# Designing a minibinder against yeast Mmf1

The binder covers a surface of the mitochondrial protein Mmf1 where a polar helix lies beside proline-containing loops. Every structure and outcome here is computed, and none has been measured in a laboratory.

Target sequence: MFLRNSVLRTAPVLRRGITTLTPVSTKLAPPAAASYSQAMKANNFVYVSGQIPYTPDNKPVQGSISEKAEQVFQNVKNILAESNSSLDNIVKVNVFLADMKNFAEFNSVYAKHFHTHKPARSCVGVASLPLNVDLEMEVIAVEKN

Starting binder, 76 residues: GRAEEVLEAVVEKVARMDIEALDPDDAGSQAFQLRNAMRSVEEAAREAGRSPREVREMLADGRPLLRRLDRVRRRQ

The two are predicted to dock like this:
């Protein structure tokens, strides 16, 4: 009995009421704590946890705001790559700065990475961040087709 | 440890790339990541009391890749 049906011949298959939640993990970004994932995938969206200026081996970056921002972008890039996504697929960025005096320096790195593709963005100052870091960035992206 | 696992993962990723075809900015980003992974291994190895020869061996796979990435990065 080898009957095969293809529903794609006439119209795309629409999946309703079923959402698959897929956690993302890569050794190319800092490990997540037990209470969260580096990212979650659902409905072709990728929700990346806030990335801080820590290396994949979980050590804080020493140096300038620019060096810290570059590490944050690397962490985001690597998590997105593991998620079948990229910086070009980001739709929203949230940036949290412990001190808004760092905005201009942070933004120079940000603009380099989003030179062509420019996602929606919020950037706000906060009272403090976990582990007393200077910046945190989270993103929402879509998977590549 | 973790530092070595990270370096192995970075080396594996970069080794599969067509490095000479990368855009200079992409090569710079990959060089940044590889350099940091190598630095982390060097620091962990120093903390563990490894000899300079042992450290060179641990970094051996990464150094030629980093040189190729830096060459591409410098084209701009």
């Amino acid at each position: 009995m080898f009957l095969r049906n293809s529903v794609l011949r006439t119209a795309p298959v629409l999946r309703r009421g079923i959402t698959t939640l897929t956690p993302v993990s890569t050794k190319l970004a800092p490990p997540a704590a037990a209470s969260y994932s580096q990212a979650m995938k659902a409905n072709n969206f990728v929700y990346v946890s806030g990335q801080i200026p820590y290396t994949p081996d979980n050590k804080p970056v020493q140096g300038s705001i620019s060096e810290k921002a570059e590490q944050v972008f690397q962490n985001v890039k690597n998590i997105l790559a593991e998620s079948n996504s990229s910086l070009d697929n980001i739709v929203k960025v949230n940036v949290f700065l412990a001190d808004m005096k760092n905005f201009a320096e942070f933004n120079s790195v940000y603009a380099k990475h989003f030179h062509t593709h420019k996602p929606a963005r919020s950037c706000v100052g906060v009272a403090s961040l976990p582990l007393n870091v200077d910046l945190e960035m989270e993103v929402i992206a879509v998977e590549k087709n | 440890g973790r530092a070595e696992e990270v370096l192995e993962a970075v080396v594996e990723k970069v080794a599969r790339m067509d490095i000479e075809a990368l855009d200079p900015d992409d090569a710079g980003s990959q060089a940044f990541q590889l350099r940091n992974a190598m630095r982390s291994v060097e620091e962990a190895a120093r903390e563990a009391g490894r000899s300079p020869r042992e450290v060179r061996e641990m970094l051996a796979d990464g150094r030629p890749l980093l040189r190729r990435l830096d060459r591409v990065r410098r084209r701009q």

The binder's first helix lies against the target's loops around L28, P31, P56 and D57, while its second runs along target Q71 and Q74. Each variant is built on, and compared with, the best design so far, called the template. All replacements are in the binder.

## V10A

Q: V10, in the first helix, packs against target L28. What does shortening it do?

A: Predicted binding is improved, and V10A enters the template. Alanine only grazes L28, but binder E5 now meets target K27, Q33 hydrogen-bonds to target Q74, and E43 forms a salt bridge with target K59. Binder A3, S29 and F32 lose some contacts. The smaller side chain may let the helices settle differently.

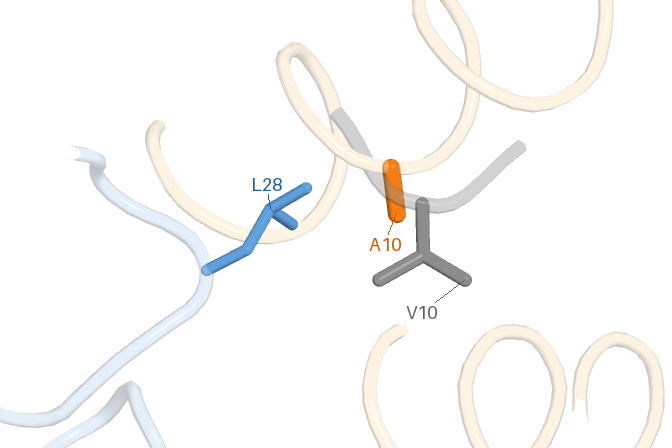
V10A beside target L28, with the old side chain gray, the new one orange and the target blue. Throughout, dashed lines are the polar contacts of just the one model drawn; the text follows the consensus of the predictions, so the two can differ.

## R2E

Q: R2, in the first helix, hydrogen-bonds to the backbone of target A29 and P56 and packs against P31 and D57. Can glutamate substitute?

A: Predicted affinity is far lower, and no reliable pose emerges. Glutamate cannot donate hydrogen bonds to backbone carbonyls, and its charge probably repels D57.

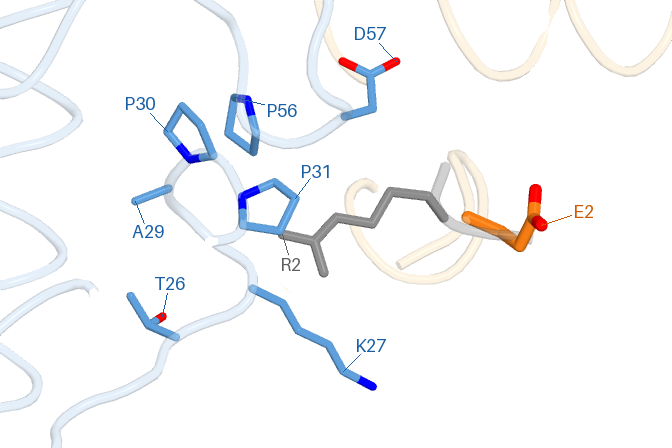
R2E among target A29, P31, P56 and D57.

## R2Y + A10Y + Q33N

Q: R2 grips the target's loops, A10 grazes target L28, and Q33, in the second helix, hydrogen-bonds to target Q74 and N78. How do two tyrosines and a shorter amide fare?

A: The variant ranks lower, with its placement uncertain. Losing arginine or crowding L28 could be responsible, but the effects cannot be separated.

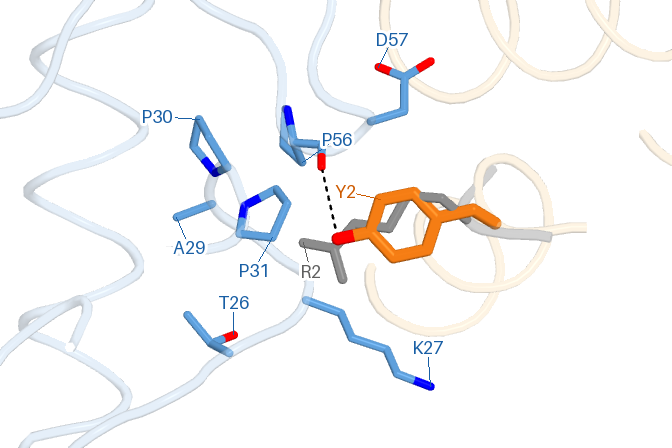
R2Y near target A29, P31, P56 and D57.

## A45G

Q: A45, in the second helix, has no steady target contact. Does its methyl group matter?

A: Predicted binding is essentially unchanged, and the template keeps alanine. Glycine makes no lasting contact either, which may explain the tolerance.

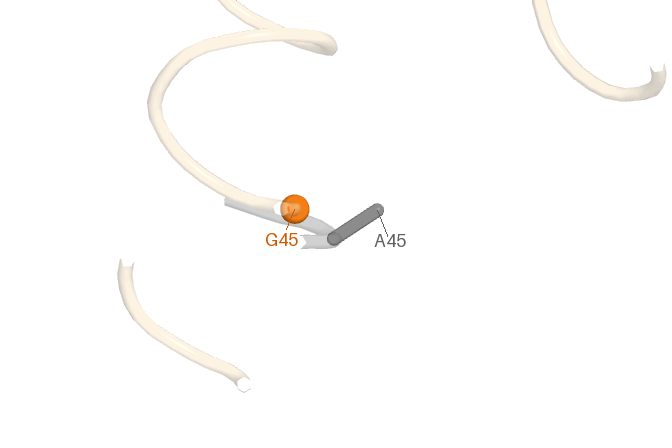
A45G, with no target residue close enough to draw.

## V6I + A9I + K13Q

Q: Along the first helix, V6 packs against target P56 and D57, A9 and K13 touch target L28, and K13 hydrogen-bonds to target N78. What follows from two isoleucines and a glutamine?

A: This is expected to be a much weaker binder, and it finds no convincing pose. The isoleucines may overfill a close fit, though losing lysine could also contribute.

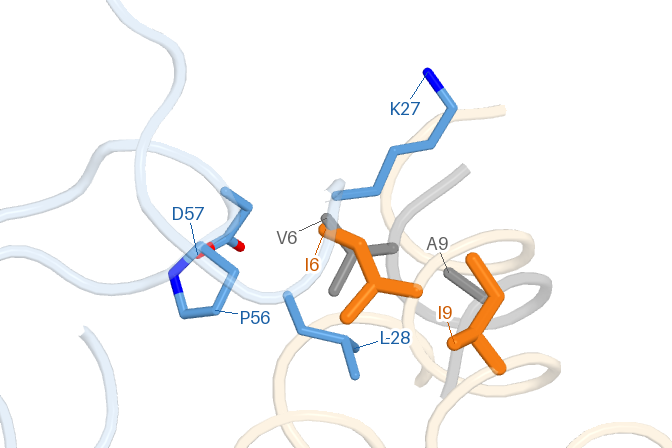
V6I and A9I facing target K27, L28, P56 and D57.

## A3V

Q: A3, early in the first helix, just brushes target D57. What happens with valine?

A: The replacement is computed to be unfavorable, leaving the pose in doubt. A branched, nonpolar group may sit poorly beside the carboxylate, and valine also suits helices less well.

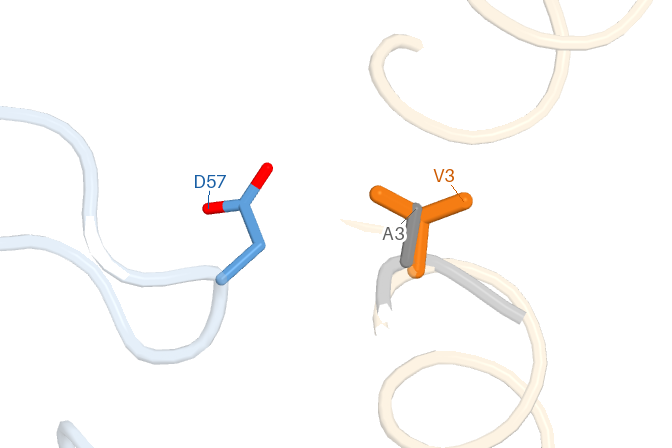
A3V next to target D57.

## A3F + V6H + Q33E

Q: A3 and V6 face target D57, V6 also meets target P56, and Q33 bonds to target Q74 and N78. How are two rings and an acid received?

A: Predicted binding is greatly reduced, with no dependable pose. The rings may crowd the loop, while glutamate lacks the amide's hydrogen-bond donor.

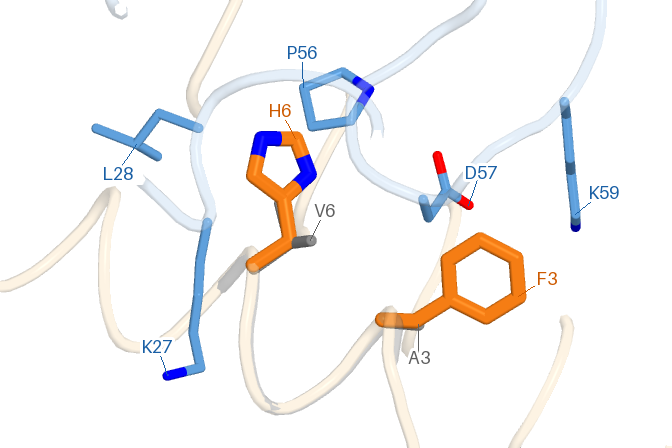
V6H and A3F overlaid on the template's pose, near target P56 and D57.

## R2E + I19T + Q33L

Q: R2 and Q33 both hydrogen-bond to the target, while loop residue I19 has no steady contact. What comes of replacing all three?

A: The variant ranks far lower and has no clear placement. R2E did comparable harm alone, so this says little about the other two replacements.

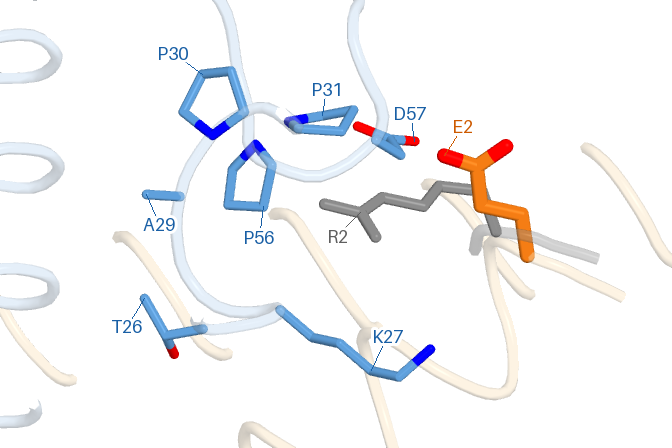
R2E beside target A29, P31, P56 and D57.

## A3P + K13R + S40N

Q: A3 grazes target D57, K13 meets target L28 and N78, and S40, in the second helix, hydrogen-bonds to D57. What do proline, arginine and asparagine do here?

A: Predicted affinity falls sharply, and the pose is unresolved. Proline could alter the helix's start, or either longer side chain could disturb a polar contact.

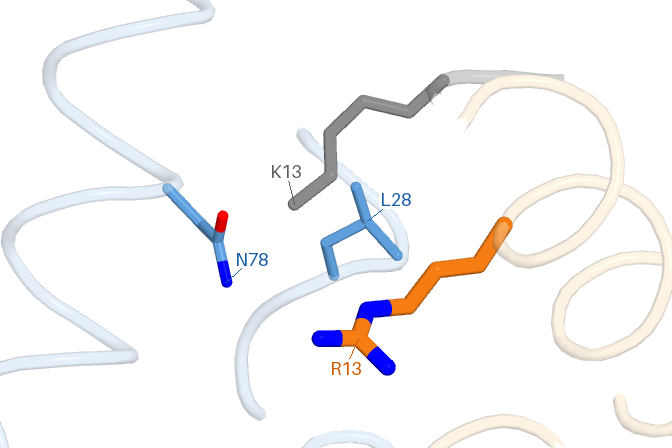
K13R overlaid on the template's pose, beside target L28 and N78.

## R2A + A9F + Q33T

Q: R2 bonds to the target's loop backbone, A9 packs against target L28, and Q33 reaches target Q74 and N78. What if the long residues shrink and the small one grows?

A: A weaker binder is expected, without a trustworthy pose. Alanine cannot reproduce arginine's bonds, threonine may fall short, and phenylalanine may crowd L28.

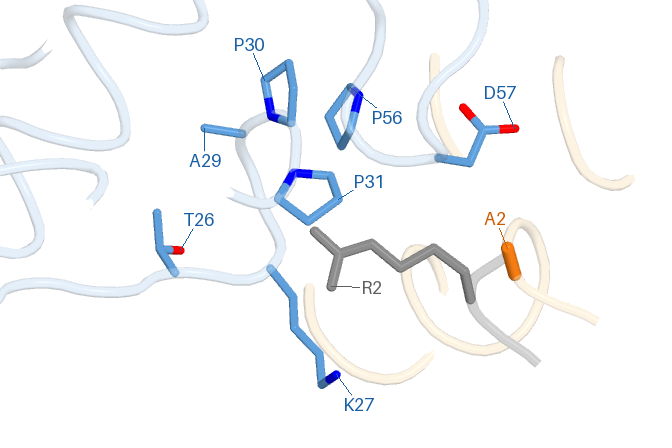
R2A among target A29, P31, P56 and D57.

## R2K + E5R + A10G

Q: In the first helix, R2 holds the target's loops, E5 touches target K27, and A10 grazes target L28. How do lysine, arginine and glycine compare?

A: The combination is computed to be highly unfavorable, and no firm pose is found. Lysine keeps the charge but lacks arginine's broad hydrogen-bonding group. Alternatively, R5 may repel K27, or glycine may loosen the helix.

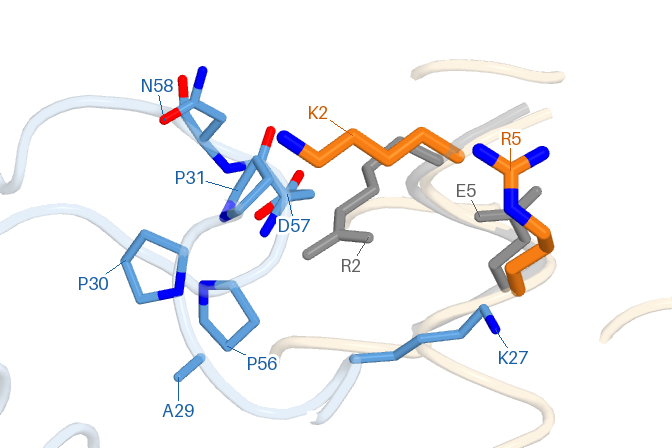
R2K and E5R overlaid on the template's pose, near target K27, A29, P56 and D57.

## K13R + S29K + E43W

Q: K13 contacts target L28 and N78. In the second helix, S29 hydrogen-bonds to target Q74 and E43 pairs with target K59. What does enlarging all three do?

A: Predicted binding is much reduced, and the arrangement is uncertain. Tryptophan cannot keep the salt bridge, and lysine may not fit at 29. K13R has now appeared in two poor variants, but never alone.

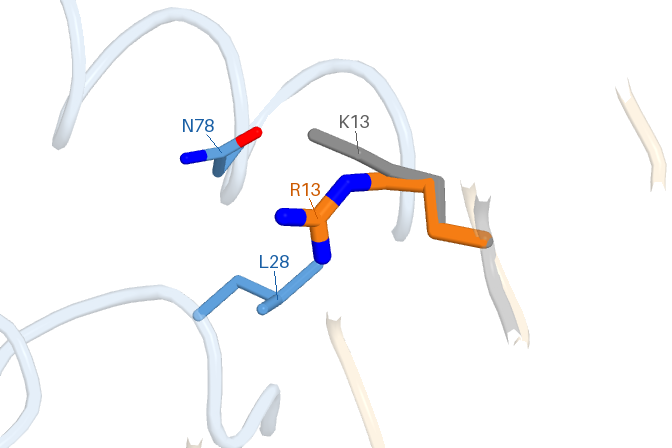
K13R near target L28 and N78, laid onto the template's pose.

## Q33N + S51T + M58R

Q: Q33 bonds to target Q74 and N78, while S51 in a loop and M58 in the third helix have no steady contact. How does this set fare?

A: It ranks far higher and becomes the template. N33 keeps both partners, binder F32 gains packing against target E70 and Q71, and S29 adds a backbone hydrogen bond to Q74. Binder E5 and K13 lose contacts. The shorter amide may draw the second helix closer, although T51 and R58, still away from the target, could act through the fold. Q33N's earlier, lower-ranked appearance may reflect the accompanying tyrosines.

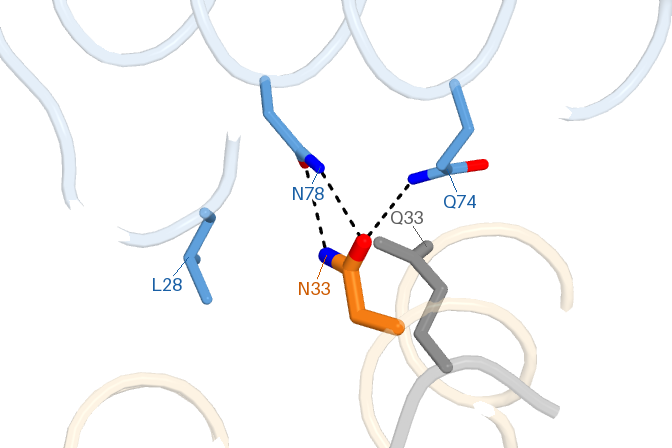
Q33N with target L28, Q74 and N78.

## M38I + E42R + R50L

Q: M38 and E42 in the second helix and R50 in a loop have no steady target contact. Does replacing them matter?

A: Predicted affinity is higher, and all three join the template. None gains a lasting contact. Binder S40 adds packing against target D57, while N33 loses packing against target Q74 but keeps its hydrogen bonds. These shifts do not clearly explain the gain.

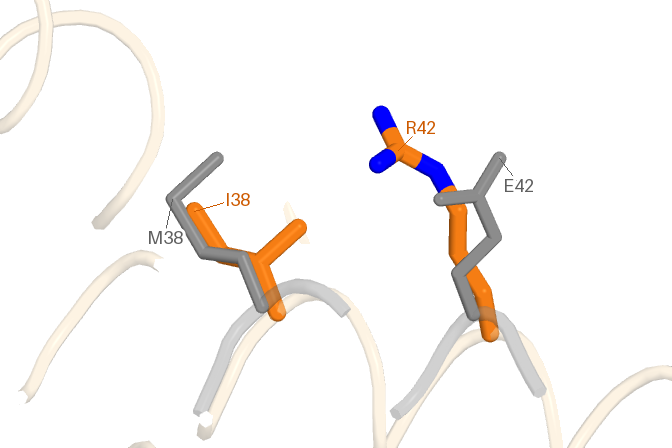
M38I and E42R, with no target residue near enough to show.

## K13F + F32Y + N33R

Q: K13 now only skims target L28, N78 and A81. F32 packs against target E70, Q71 and Q74, and N33 bonds to Q74 and N78. What is the effect of larger residues?

A: The variant is expected to be a far weaker binder and lacks a credible pose. Arginine may be too long for asparagine's place, but either aromatic replacement could share responsibility.

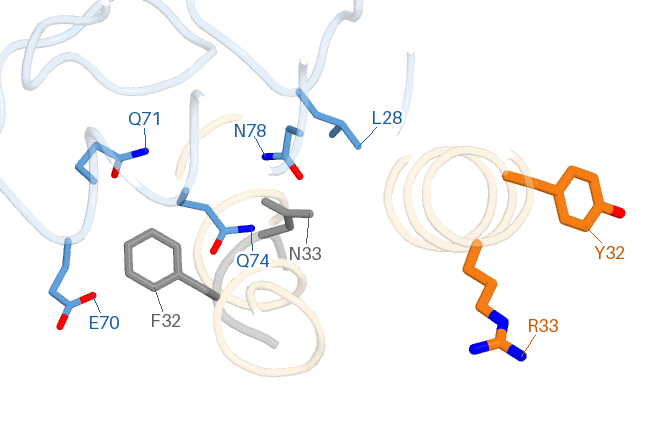
F32Y and N33R overlaid on the template's pose, facing target E70, Q71, Q74 and N78.

## R2Q + F32Y + R39H

Q: R2 bonds to the target's loops, F32 lies on its helix, and R39, in the binder's second helix, brushes target T55. Can glutamine, tyrosine and histidine stand in?

A: The variant ranks much lower. Q2 retains only packing against target D57. Y32 hydrogen-bonds to target Q71 but leaves E70, H39 has no steady contact, and binder S40 loses its packing on D57. Losing arginine's backbone bonds is a plausible major cost.

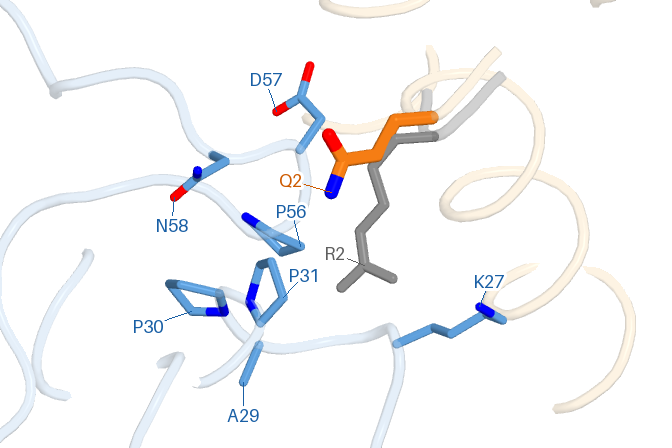
R2Q near target A29, P31, P56 and D57.

## F32Y + S40A + R42E

Q: F32 packs along the target helix, S40 bonds to target D57, and R42 has no steady contact. What if a hydroxyl is added at 32, another removed at 40, and 42 reverted?

A: Predicted binding is reduced. Y32 again trades target E70 for a hydrogen bond to Q71, A40 barely reaches D57, and E42 stays clear. The new bond seemingly cannot offset the losses, though no replacement is isolated.

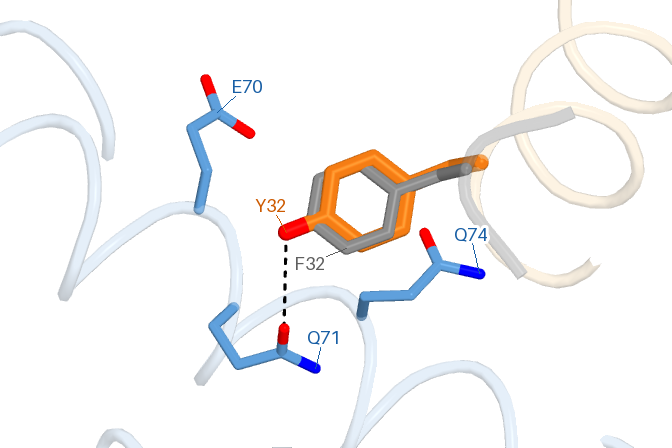
F32Y against target E70, Q71 and Q74.

## K13F

Q: K13 lightly touches target L28, N78 and A81. What does phenylalanine do by itself?

A: It is computed to be strongly unfavorable, with no well-defined pose. This partly polar edge may need a flexible, charged side chain. K13F alone could account for the earlier result with F32Y and N33R.

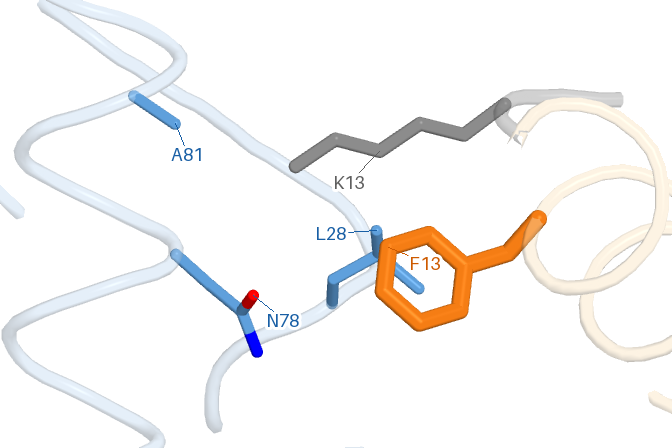
K13F overlaid on the template's pose, beside target L28, N78 and A81.

## R2M + K13E + F32I

Q: R2 holds the target's loops, K13 skims target L28, N78 and A81, and F32 covers the target helix. How do methionine, glutamate and isoleucine perform?

A: Predicted affinity is far lower, and the placement is unreliable. The variant removes arginine's donors, reverses a charge and gives up a flat ring, any of which could matter.

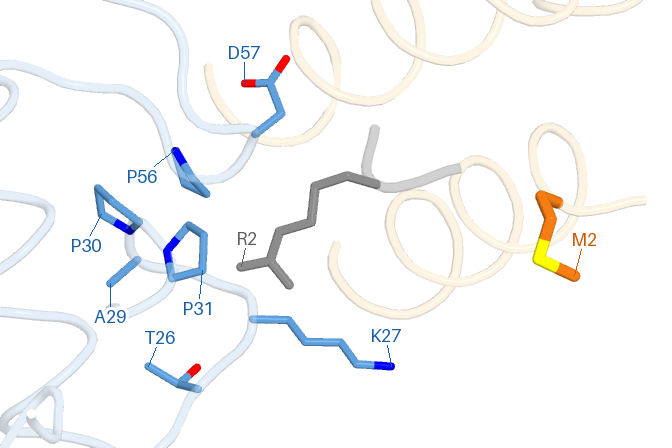
R2M among target A29, P31, P56 and D57.

## What the target wants

The best design carries V10A + Q33N + M38I + E42R + R50L + S51T + M58R. It ranks far higher than the start, and its interface is predicted with confidence.

Final sequence: GRAEEVLEAAVEKVARMDIEALDPDDAGSQAFNLRNAIRSVREAAREAGLTPREVRERLADGRPLLRRLDRVRRRQ

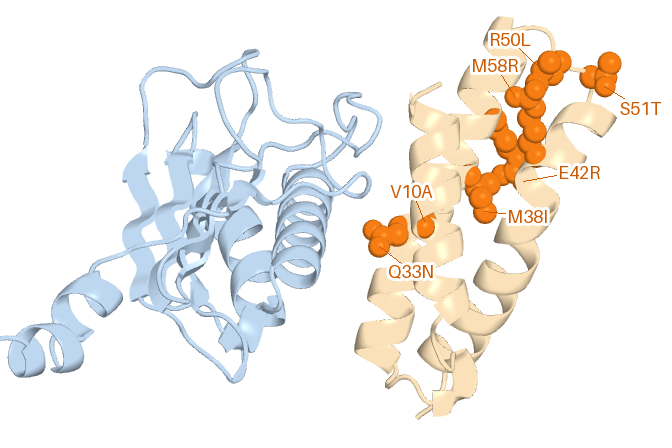
The final complex, with the target pale blue, the binder pale orange and side chains that differ from the start as orange spheres.

Against the target's loops, the predictions favor arginine at binder position 2, bonding to the backbone of target A29 and P56. Every variant replacing it ranks lower, although only glutamate is tested alone. Nearby they favor compact side chains: alanine at 3 and 10, V6 against target P56 and D57, and A9 against target K27 and L28. Lysine is preferred at 13 despite its light contact.

Along the binder's second helix, the favored design pairs short polar residues with polar partners: S29 with target Q74, N33 with Q74 and N78, N36 with Q71, and S40 with D57. F32 lies across target E70, Q71 and Q74. Support here is less direct, since these positions change only in groups and N36 is never varied.

The predictions argue against an acid at 2, valine at 3, phenylalanine at 13 and, more tentatively, extra bulk elsewhere on the first helix's contact face.